User: The target is the RacO protein from Streptomyces, and the binder is a 64-residue minibinder. All structures and binding effects discussed here are computed inferences; none has been measured.
Target sequence: MAVIGNVAASRYHELVASSLRQVEVESAAQWALGDAALEIEPIREWGGHLRIGEGGQRVEDSLKYFAEDVGLSAATVRTYRWVAAKWPAEHRVAGVSWEVHKILASADEPFEVIAHPPLNERTGRYSWDGDAAKRAVGWKTSTPVTVEEKVEAVTELVQDEAVACRVAVDLLKRREVVFVAMRDGDARYMVNEAQFEQAEADDEFDEEFQDVLAADELGGGEGQERFDDPATVVRHWHRQMEFVDLIAVCQGFIAGATRLVPKLRGQEFTERQHGQVGSVLEKLRATADWIETAVATGQTDLDEALAALLRGE
Starting binder sequence: MSETSKFFIQLIEDLQQFFSPKQIVYLIKERPNKEAQNLFLFILKESGDPKFKALVKRMEREIQ

This is the structural model for those sequences.
Amino acid sequence: MAVIGNVAASRYHELVASSLRQVEVESAAQWALGDAALEIEPIREWGGHLRIGEGGQRVEDSLKYFAEDVGLSAATVRTYRWVAAKWPAEHRVAGVSWEVHKILASADEPFEVIAHPPLNERTGRYSWDGDAAKRAVGWKTSTPVTVEEKVEAVTELVQDEAVACRVAVDLLKRREVVFVAMRDGDARYMVNEAQFEQAEADDEFDEEFQDVLAADELGGGEGQERFDDPATVVRHWHRQMEFVDLIAVCQGFIAGATRLVPKLRGQEFTERQHGQVGSVLEKLRATADWIETAVATGQTDLDEALAALLRGE
Amino acid sequence: MSETSKFFIQLIEDLQQFFSPKQIVYLIKERPNKEAQNLFLFILKESGDPKFKALVKRMEREIQ
């Protein structure tokens, strides 16, 4: 190579040589600043971030003062301190930059990892650089592979509400996703509540319409264009549910009795059992009369005699 | 088909104006009254509506 970028190869190698010396000086300064910050504020048993008893200053206050005095940001000083704490002087590897130590500090076994540099295929040598260090610690949040890791990454991205809303709309359009999501009770509750809130947004109109329906009850029309919007049909559905519940209970009894009575063929009942059946049937007839009266007249009051009968006296 | 069955079918058909069969089944399943769930299940099953066939079968297993 006669030329590298905008310089001759010889000048390139001169620049590399002088820059390597400057990288070495920079790493030494970073270690020294970290060691100084550690001396000012040692790591404490309770996580190293809180102090109790001595003038009441927090760890961050001491490091903030130091950062101001040396012309650095407090965040930078905290990083230098953290790296210095992770790498006792006897474990710092000569010839490996401070930046590599910083990246490898998050590994589970950093002292073992740094001792085994990977092969650099371009140079054919075992050496560390920033990319090799990043690969060694496995870019935990940049390349998720398990379902749990992917969910965590997506959850973080959707903390922005605008993103969350758009993603949610798209996910709710996918049949299989919605079906599975609606199995979760909390999610189903929230979706149902949102639907009811939309229906209640027309409540002013619906209240006025309810008064008209009550006054013209039973004259209202089936058999025409049924509904203008989904909120109106959901309100109609809910209006019908007390009637639906009443009919369903009655039909359930009829269906059950229809299945059971034939199976009683040839059964012998004791005198006590005859009395028990008679008592239950008396209550059932009284309840049926009560239902009929309530539907026909709107009177739902349970009189004293009926109440006593249903309670068993 | 009885008048009661026609009423329940009409409720389902009204919902279908705006909602998918899956959404309608979710509304039915939200009824706290199990007898109401069973009644709608029976009505949908008797109607033979292919749009509800798989959903009815699943709902039937869940209630049992």
Trial 1 makes four substitutions in the starting design, which is the first parent: F8A and L11F in helix 1, F19L in the loop after it, and F40V in helix 3. How does the variant compare?

Model: It is expected to be a much weaker binder, so the parent stays. In the parent, F8 lies against the target's V244 and I247, L11 against W237 and Q240, F19 against P230, V233 and V234, and F40 against W237 and V244. The variant has no reliably modelled pose, so its new contacts can't be read. Three of the four substitutions shrink a hydrophobic side chain, which probably costs buried surface, but the trial can't say which one matters most.

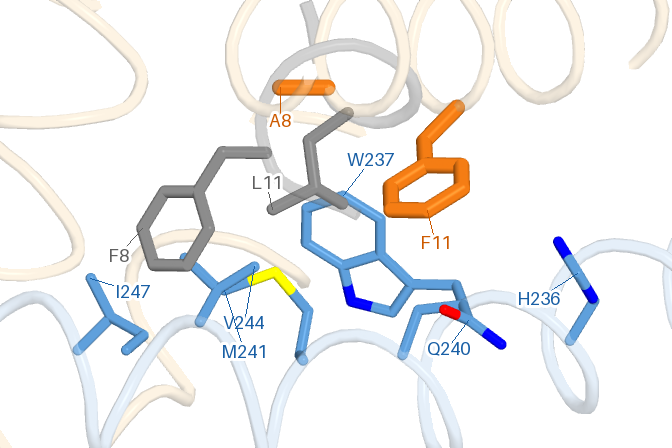
Close-up of F8A and L11F beside target residues W237, Q240, V244 and I247, with old side chains in gray, new ones in orange and the target in blue. In every panel, a dashed line is a polar contact in that particular model; some don't hold up in repeat predictions, and the text doesn't count them.

User: Trial 2 goes back to that parent and changes two polar residues in helix 1: D14F and Q17L. What happens?

Model: The calculation strongly disfavors the pair, and the parent is kept. D14 forms a salt bridge with the target's R226 and also touches F227. The side chain of Q17 hydrogen-bonds to the backbone of F227. Neither F14 nor L17 can replace those polar interactions, a likely reason for the loss, though the variant's own placement is too uncertain to inspect.

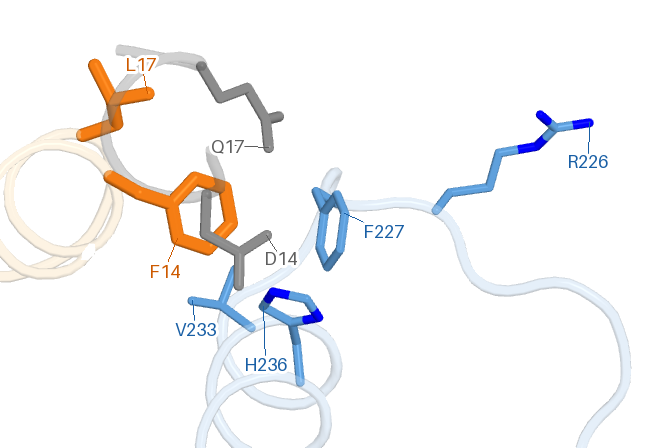
Close-up of D14F and Q17L near target residues R226 and F227.

User: Trial 3 stays in helix 1, with L11G and L15Q. Does the parent tolerate them?

Model: No: affinity is expected to fall sharply, and the parent remains. L11 covers W237 and Q240, while L15 sits against V233 and W237. Glycine has no side chain to offer and glutamine is polar, so both substitutions probably weaken the greasy contact around W237. Once again the prediction gives no dependable pose for the variant.

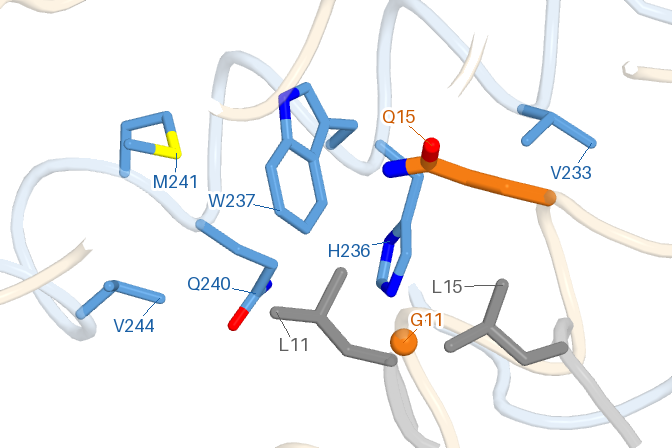
Close-up of L11G and L15Q near target residues V233, W237 and Q240.

User: Trial 4 combines T4I, near the start of helix 1, with E30S in helix 2. Where does that land?

Model: This variant is expected to enhance affinity, and it becomes the new parent. T4 makes only marginal contact with I247 and Q251, whereas I4 rests firmly on I247, a hydrophobic match that plausibly helps. Residue 30 has no steady target contact as either E or S. N33 also gains a side-chain hydrogen bond to the backbone of D245. The two substitutions were not separated, so T4I is the easier one to explain, not the proven cause.

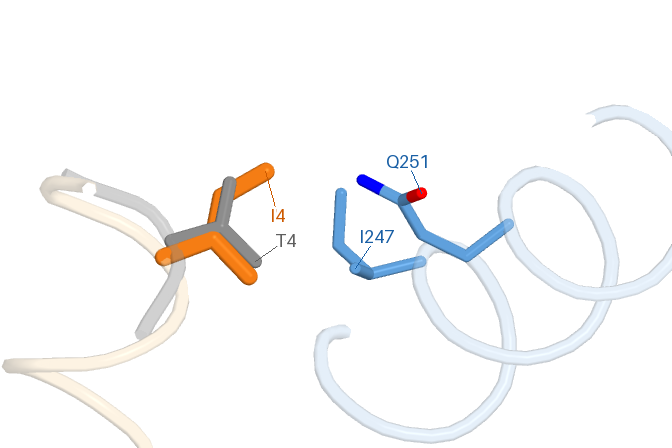
Close-up of T4I beside target residues I247 and Q251.

User: On the new parent, trial 5 tries Q23M in helix 2 and E35W in helix 3. Is the larger W35 useful?

Model: Not in this pairing, which is predicted to bind far less well; the parent holds. W35 leaves A248 and V249 for G252 and A255, and M23 loses Q23's contact with F209. The whole binder shifts, and I4 and F8 both lose I247, as N33 does its hydrogen bond to the D245 backbone. The bulk of tryptophan may not fit the original arrangement.

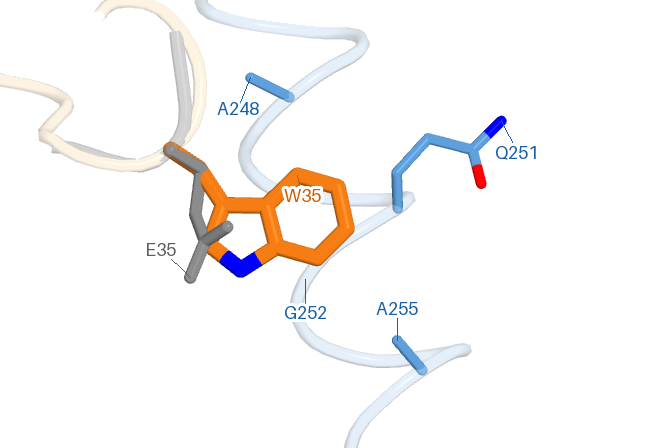
Close-up of E35W near target residues A248, G252 and A255.

User: Trial 6 is gentler: E35D in helix 3 and R58Q in helix 4. Any difference?

Model: Essentially none is predicted, so the parent is not replaced. D35 keeps E35's contacts with A248 and V249, and residue 58 has no steady contact before or after. N33 loses its hydrogen bond to the D245 backbone, yet the overall result barely moves. Aspartate keeps the negative charge, which fits with so small an effect.

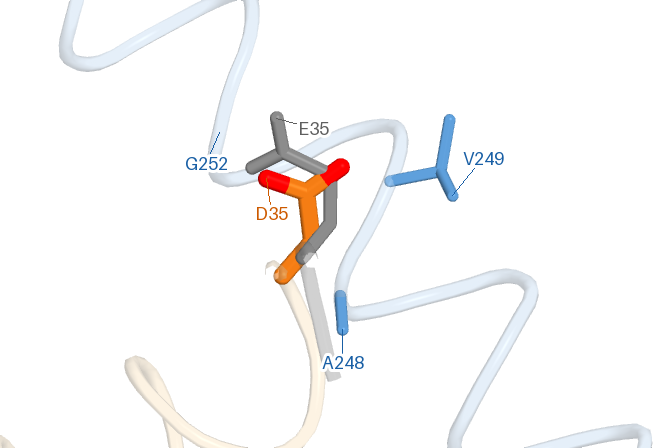
Close-up of E35D beside target residues A248 and V249.

User: Trial 7 substitutes F7R and D14E in helix 1, and Q23N and I28E in helix 2. What does the calculation say?

Model: It strongly disfavors this set, leaving the parent in place. F7 covers Q240 and F243, D14 touches F227, Q23 touches F209, and I28 lies on W237. F7R and I28E put charge where hydrophobic side chains had been, a probable source of trouble. With no trustworthy pose, the part played by the milder D14E and Q23N stays unknown.

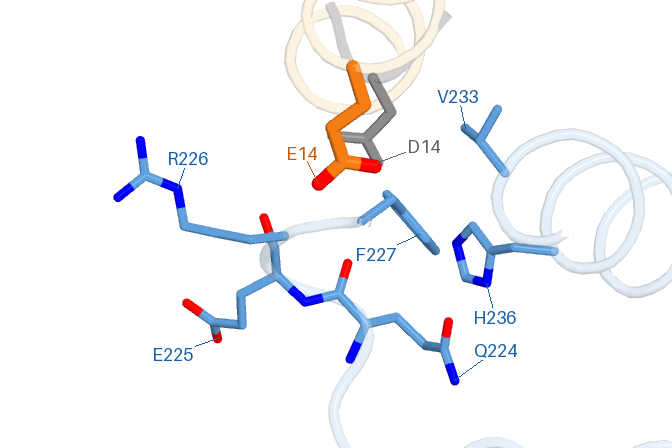
Close-up of D14E near target residues R226 and F227.

User: Trial 8 has L27M in helix 2, N33R in the following loop, L39D in helix 3 and R58H in helix 4. Can R33 exploit D245?

Model: It does, but the full variant is still expected to be a weaker binder, so the parent stays. R33 forms a salt bridge with D245 in place of N33's hydrogen bonds. M27 keeps W237 but exchanges F209 for L213. D39 loses L39's contacts with A248 and Q251, and I4 and F8 no longer reach I247. The new charge pair apparently doesn't make up for the lost hydrophobic contact.

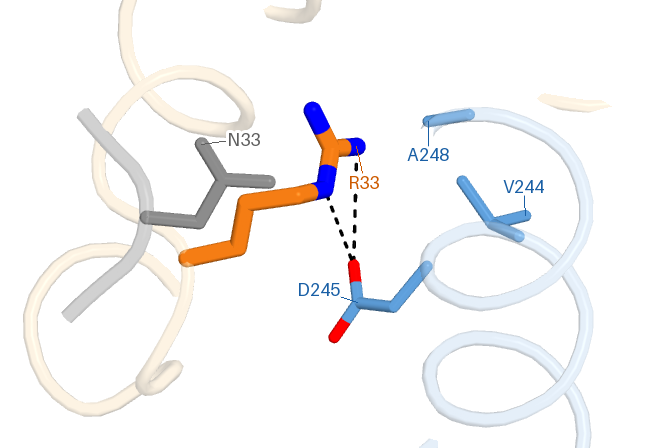
Close-up of N33R beside target residues D245 and A248.

User: Trial 9 brings F18W at the end of helix 1, S30E in helix 2, N33S in the loop and N38L in helix 3. How does this one fare?

Model: It is favored by the calculation and becomes the parent. W18 keeps F18's contacts with D228, D229, P230 and V233, though not F227. E30 now hydrogen-bonds to H238, and S33 bonds to D245, partly through its own backbone. R31 turns from D245 and M241 to H238, while P32 gains M241. L38 touches nothing steadily on the target. The broad aromatic W18 and the polar E30 both plausibly suit their neighbors, but the gain belongs to the set.

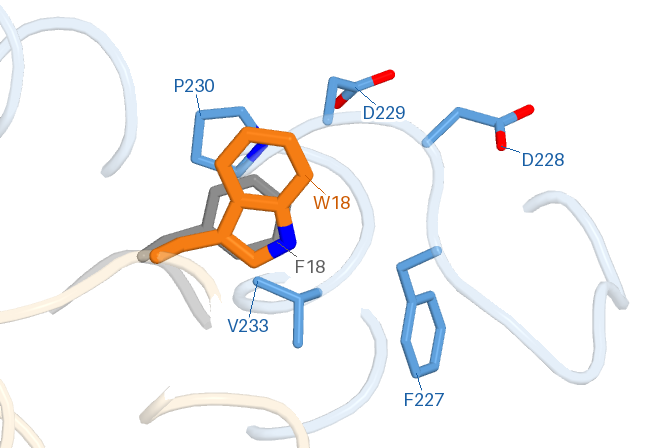
Close-up of F18W beside target residues D228, D229, P230 and V233.

User: From this parent, trial 10 makes I4V and L11F in helix 1, and A36M and L39F in helix 3. All four new residues are hydrophobic. Is that enough?

Model: Apparently not, since a large loss of affinity is predicted and the parent is retained. I4 meets I247, L11 meets W237 and Q240, and L39 meets A248 and Q251; A36 has only slight contact. Three of the substitutions add bulk, so crowding is a possible cause, but the variant's pose is too unsure to confirm it.

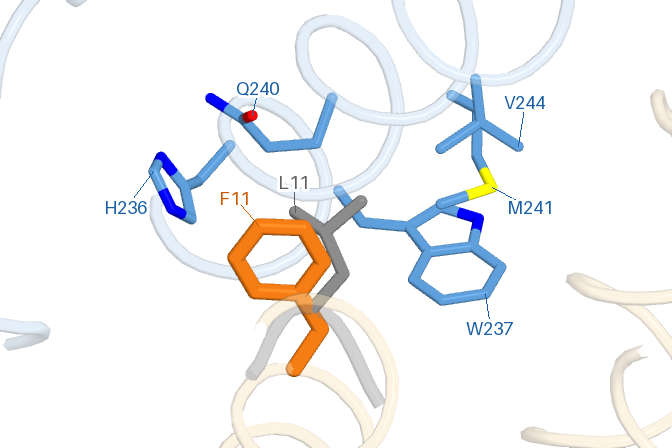
Close-up of L11F near target residues W237 and Q240.

User: Trial 11 pairs P32M in the loop with E35H and A36W in helix 3 and R58H in helix 4. What is the verdict?

Model: The variant is expected to bind much more weakly, so nothing is carried forward. M32 still touches M241, and W36 gains firm contact with V244 and A248, but H35 loses A248. The binder also moves: I4 and F8 lose I247, and I12 loses W237. Bulk at position 36 may push helix 3 out of place, though the trial doesn't isolate it.

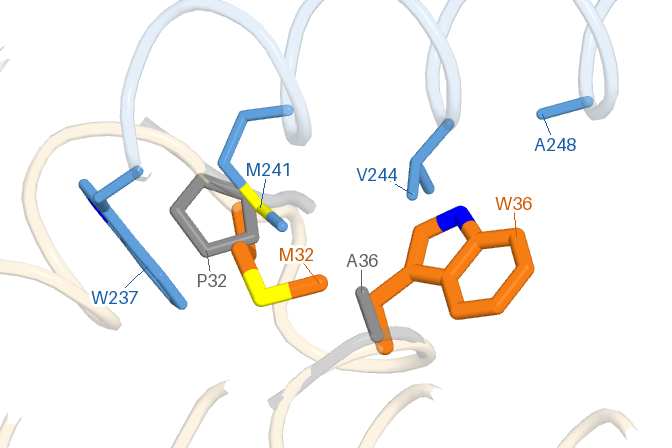
Close-up of P32M and A36W near target residues M241, V244 and A248.

User: Trial 12 tests Y26L in helix 2 and S33Y in the loop. Do they matter?

Model: Hardly: the variant is predicted to be on a par with the parent, which stays. L26 keeps F209 but loses L213. Y33 gives up S33's hydrogen bonds and instead lies against D245 and V249. R31 swings back to a salt bridge with D245, which may offset some of what is lost.

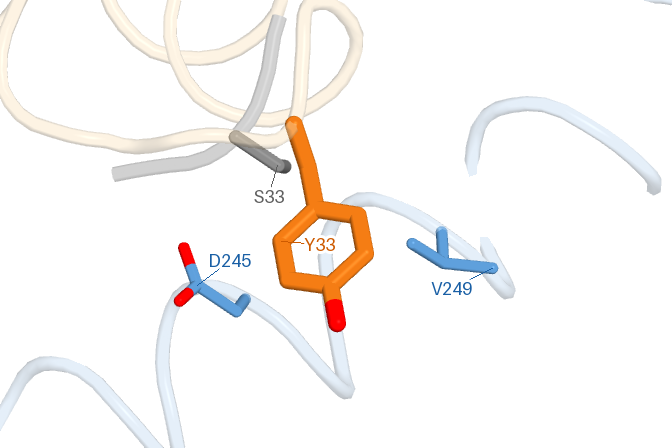
Close-up of S33Y beside target residues D245 and V249.

User: Trial 13 trims two side chains, F8L in helix 1 and P32V in the loop. Is the parent matched?

Model: No, the pair is expected to reduce affinity, and the parent remains. L8 keeps V244 but loses I247, while V32 still touches M241. F19 also loses V233, and L39 loses Q251. The smaller, non-aromatic L8 probably covers less of the target, which makes F8L the likelier culprit, though not a proven one.

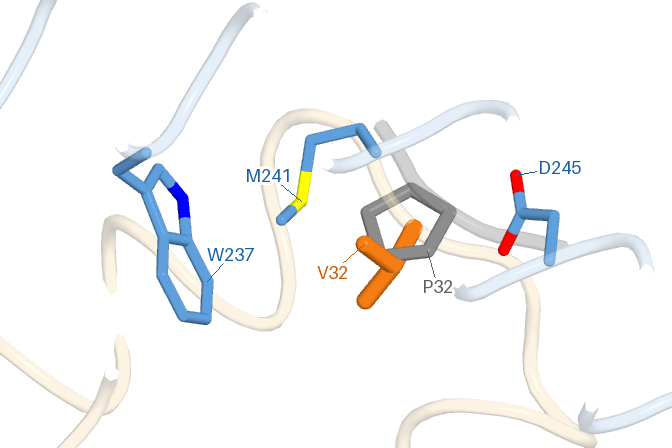
Close-up of P32V near target residue M241.

User: Trial 14 adds polar groups with F7Y in helix 1 and L27E in helix 2. Do new hydrogen bonds pay off?

Model: They don't, as the variant is strongly disfavored by the calculation and the parent is kept. Y7 bonds to H236 and E27 to H238. But Y7 loses F243, E27 gives up F209, V234 and W237, and the binder shifts so that I4 and F8 lose I247. A charged side chain is likely a poor substitute for leucine in so hydrophobic a spot.

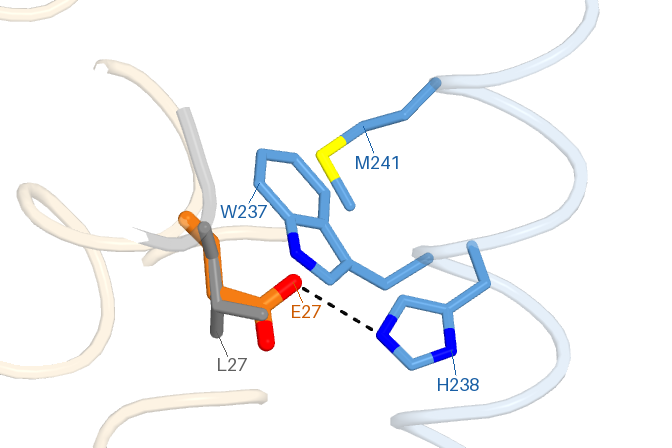
Close-up of L27E near target residues W237, H238 and M241.

User: Which design finishes as the best, and what do the predictions say this target wants?

Model: The parent set in trial 9 is the overall best, predicted to be a far stronger binder than the starting design. It differs from the start by T4I, F18W, N33S and N38L; E30 is back to its original residue.
Final binder sequence: MSEISKFFIQLIEDLQQWFSPKQIVYLIKERPSKEAQLLFLFILKESGDPKFKALVKRMEREIQ

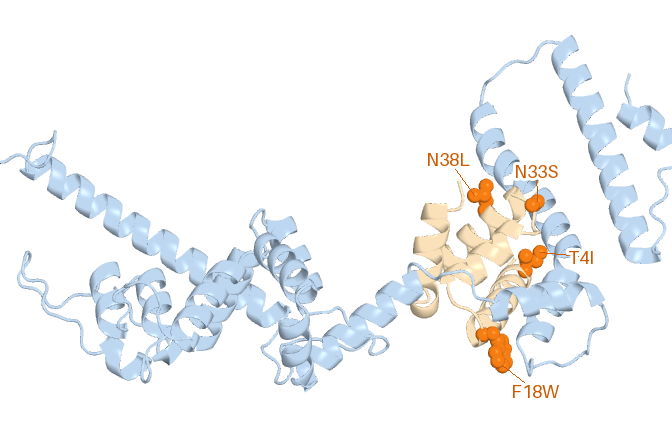
The whole final complex, with the target in pale blue, the binder in pale orange and the side chains that differ from the start as orange spheres.

The predictions favor a hydrophobic face centered on the target's W237. L11, L15, L27, I28 and F40 all meet it, and the sets that made these positions smaller, polar or charged all lose. Bigger isn't safer: L11F appears in two heavily losing sets. F7 and F8 suit the neighboring stretch from Q240 to I247 as phenylalanines, and I4 adds contact with I247. At position 18, a large aromatic side chain works against P230 and V233, with tryptophan in the best design.

Polar groups seem to belong at the edges. D14 sits near R226 and F227, and E30 can reach H238. Position 33, beside D245, is more forgiving: asparagine and serine both occur in leading designs, and tyrosine appears in a near-tie. In helix 3, the predictions favor a small residue at 36, leucine at 39, and glutamate or aspartate at 35.

What to avoid is charge within the hydrophobic face, and bulk that could shift the binder. A new hydrogen bond or salt bridge doesn't reliably repay lost hydrophobic contact. Most substitutions were tested in groups, so these are leanings for each position, not settled rules.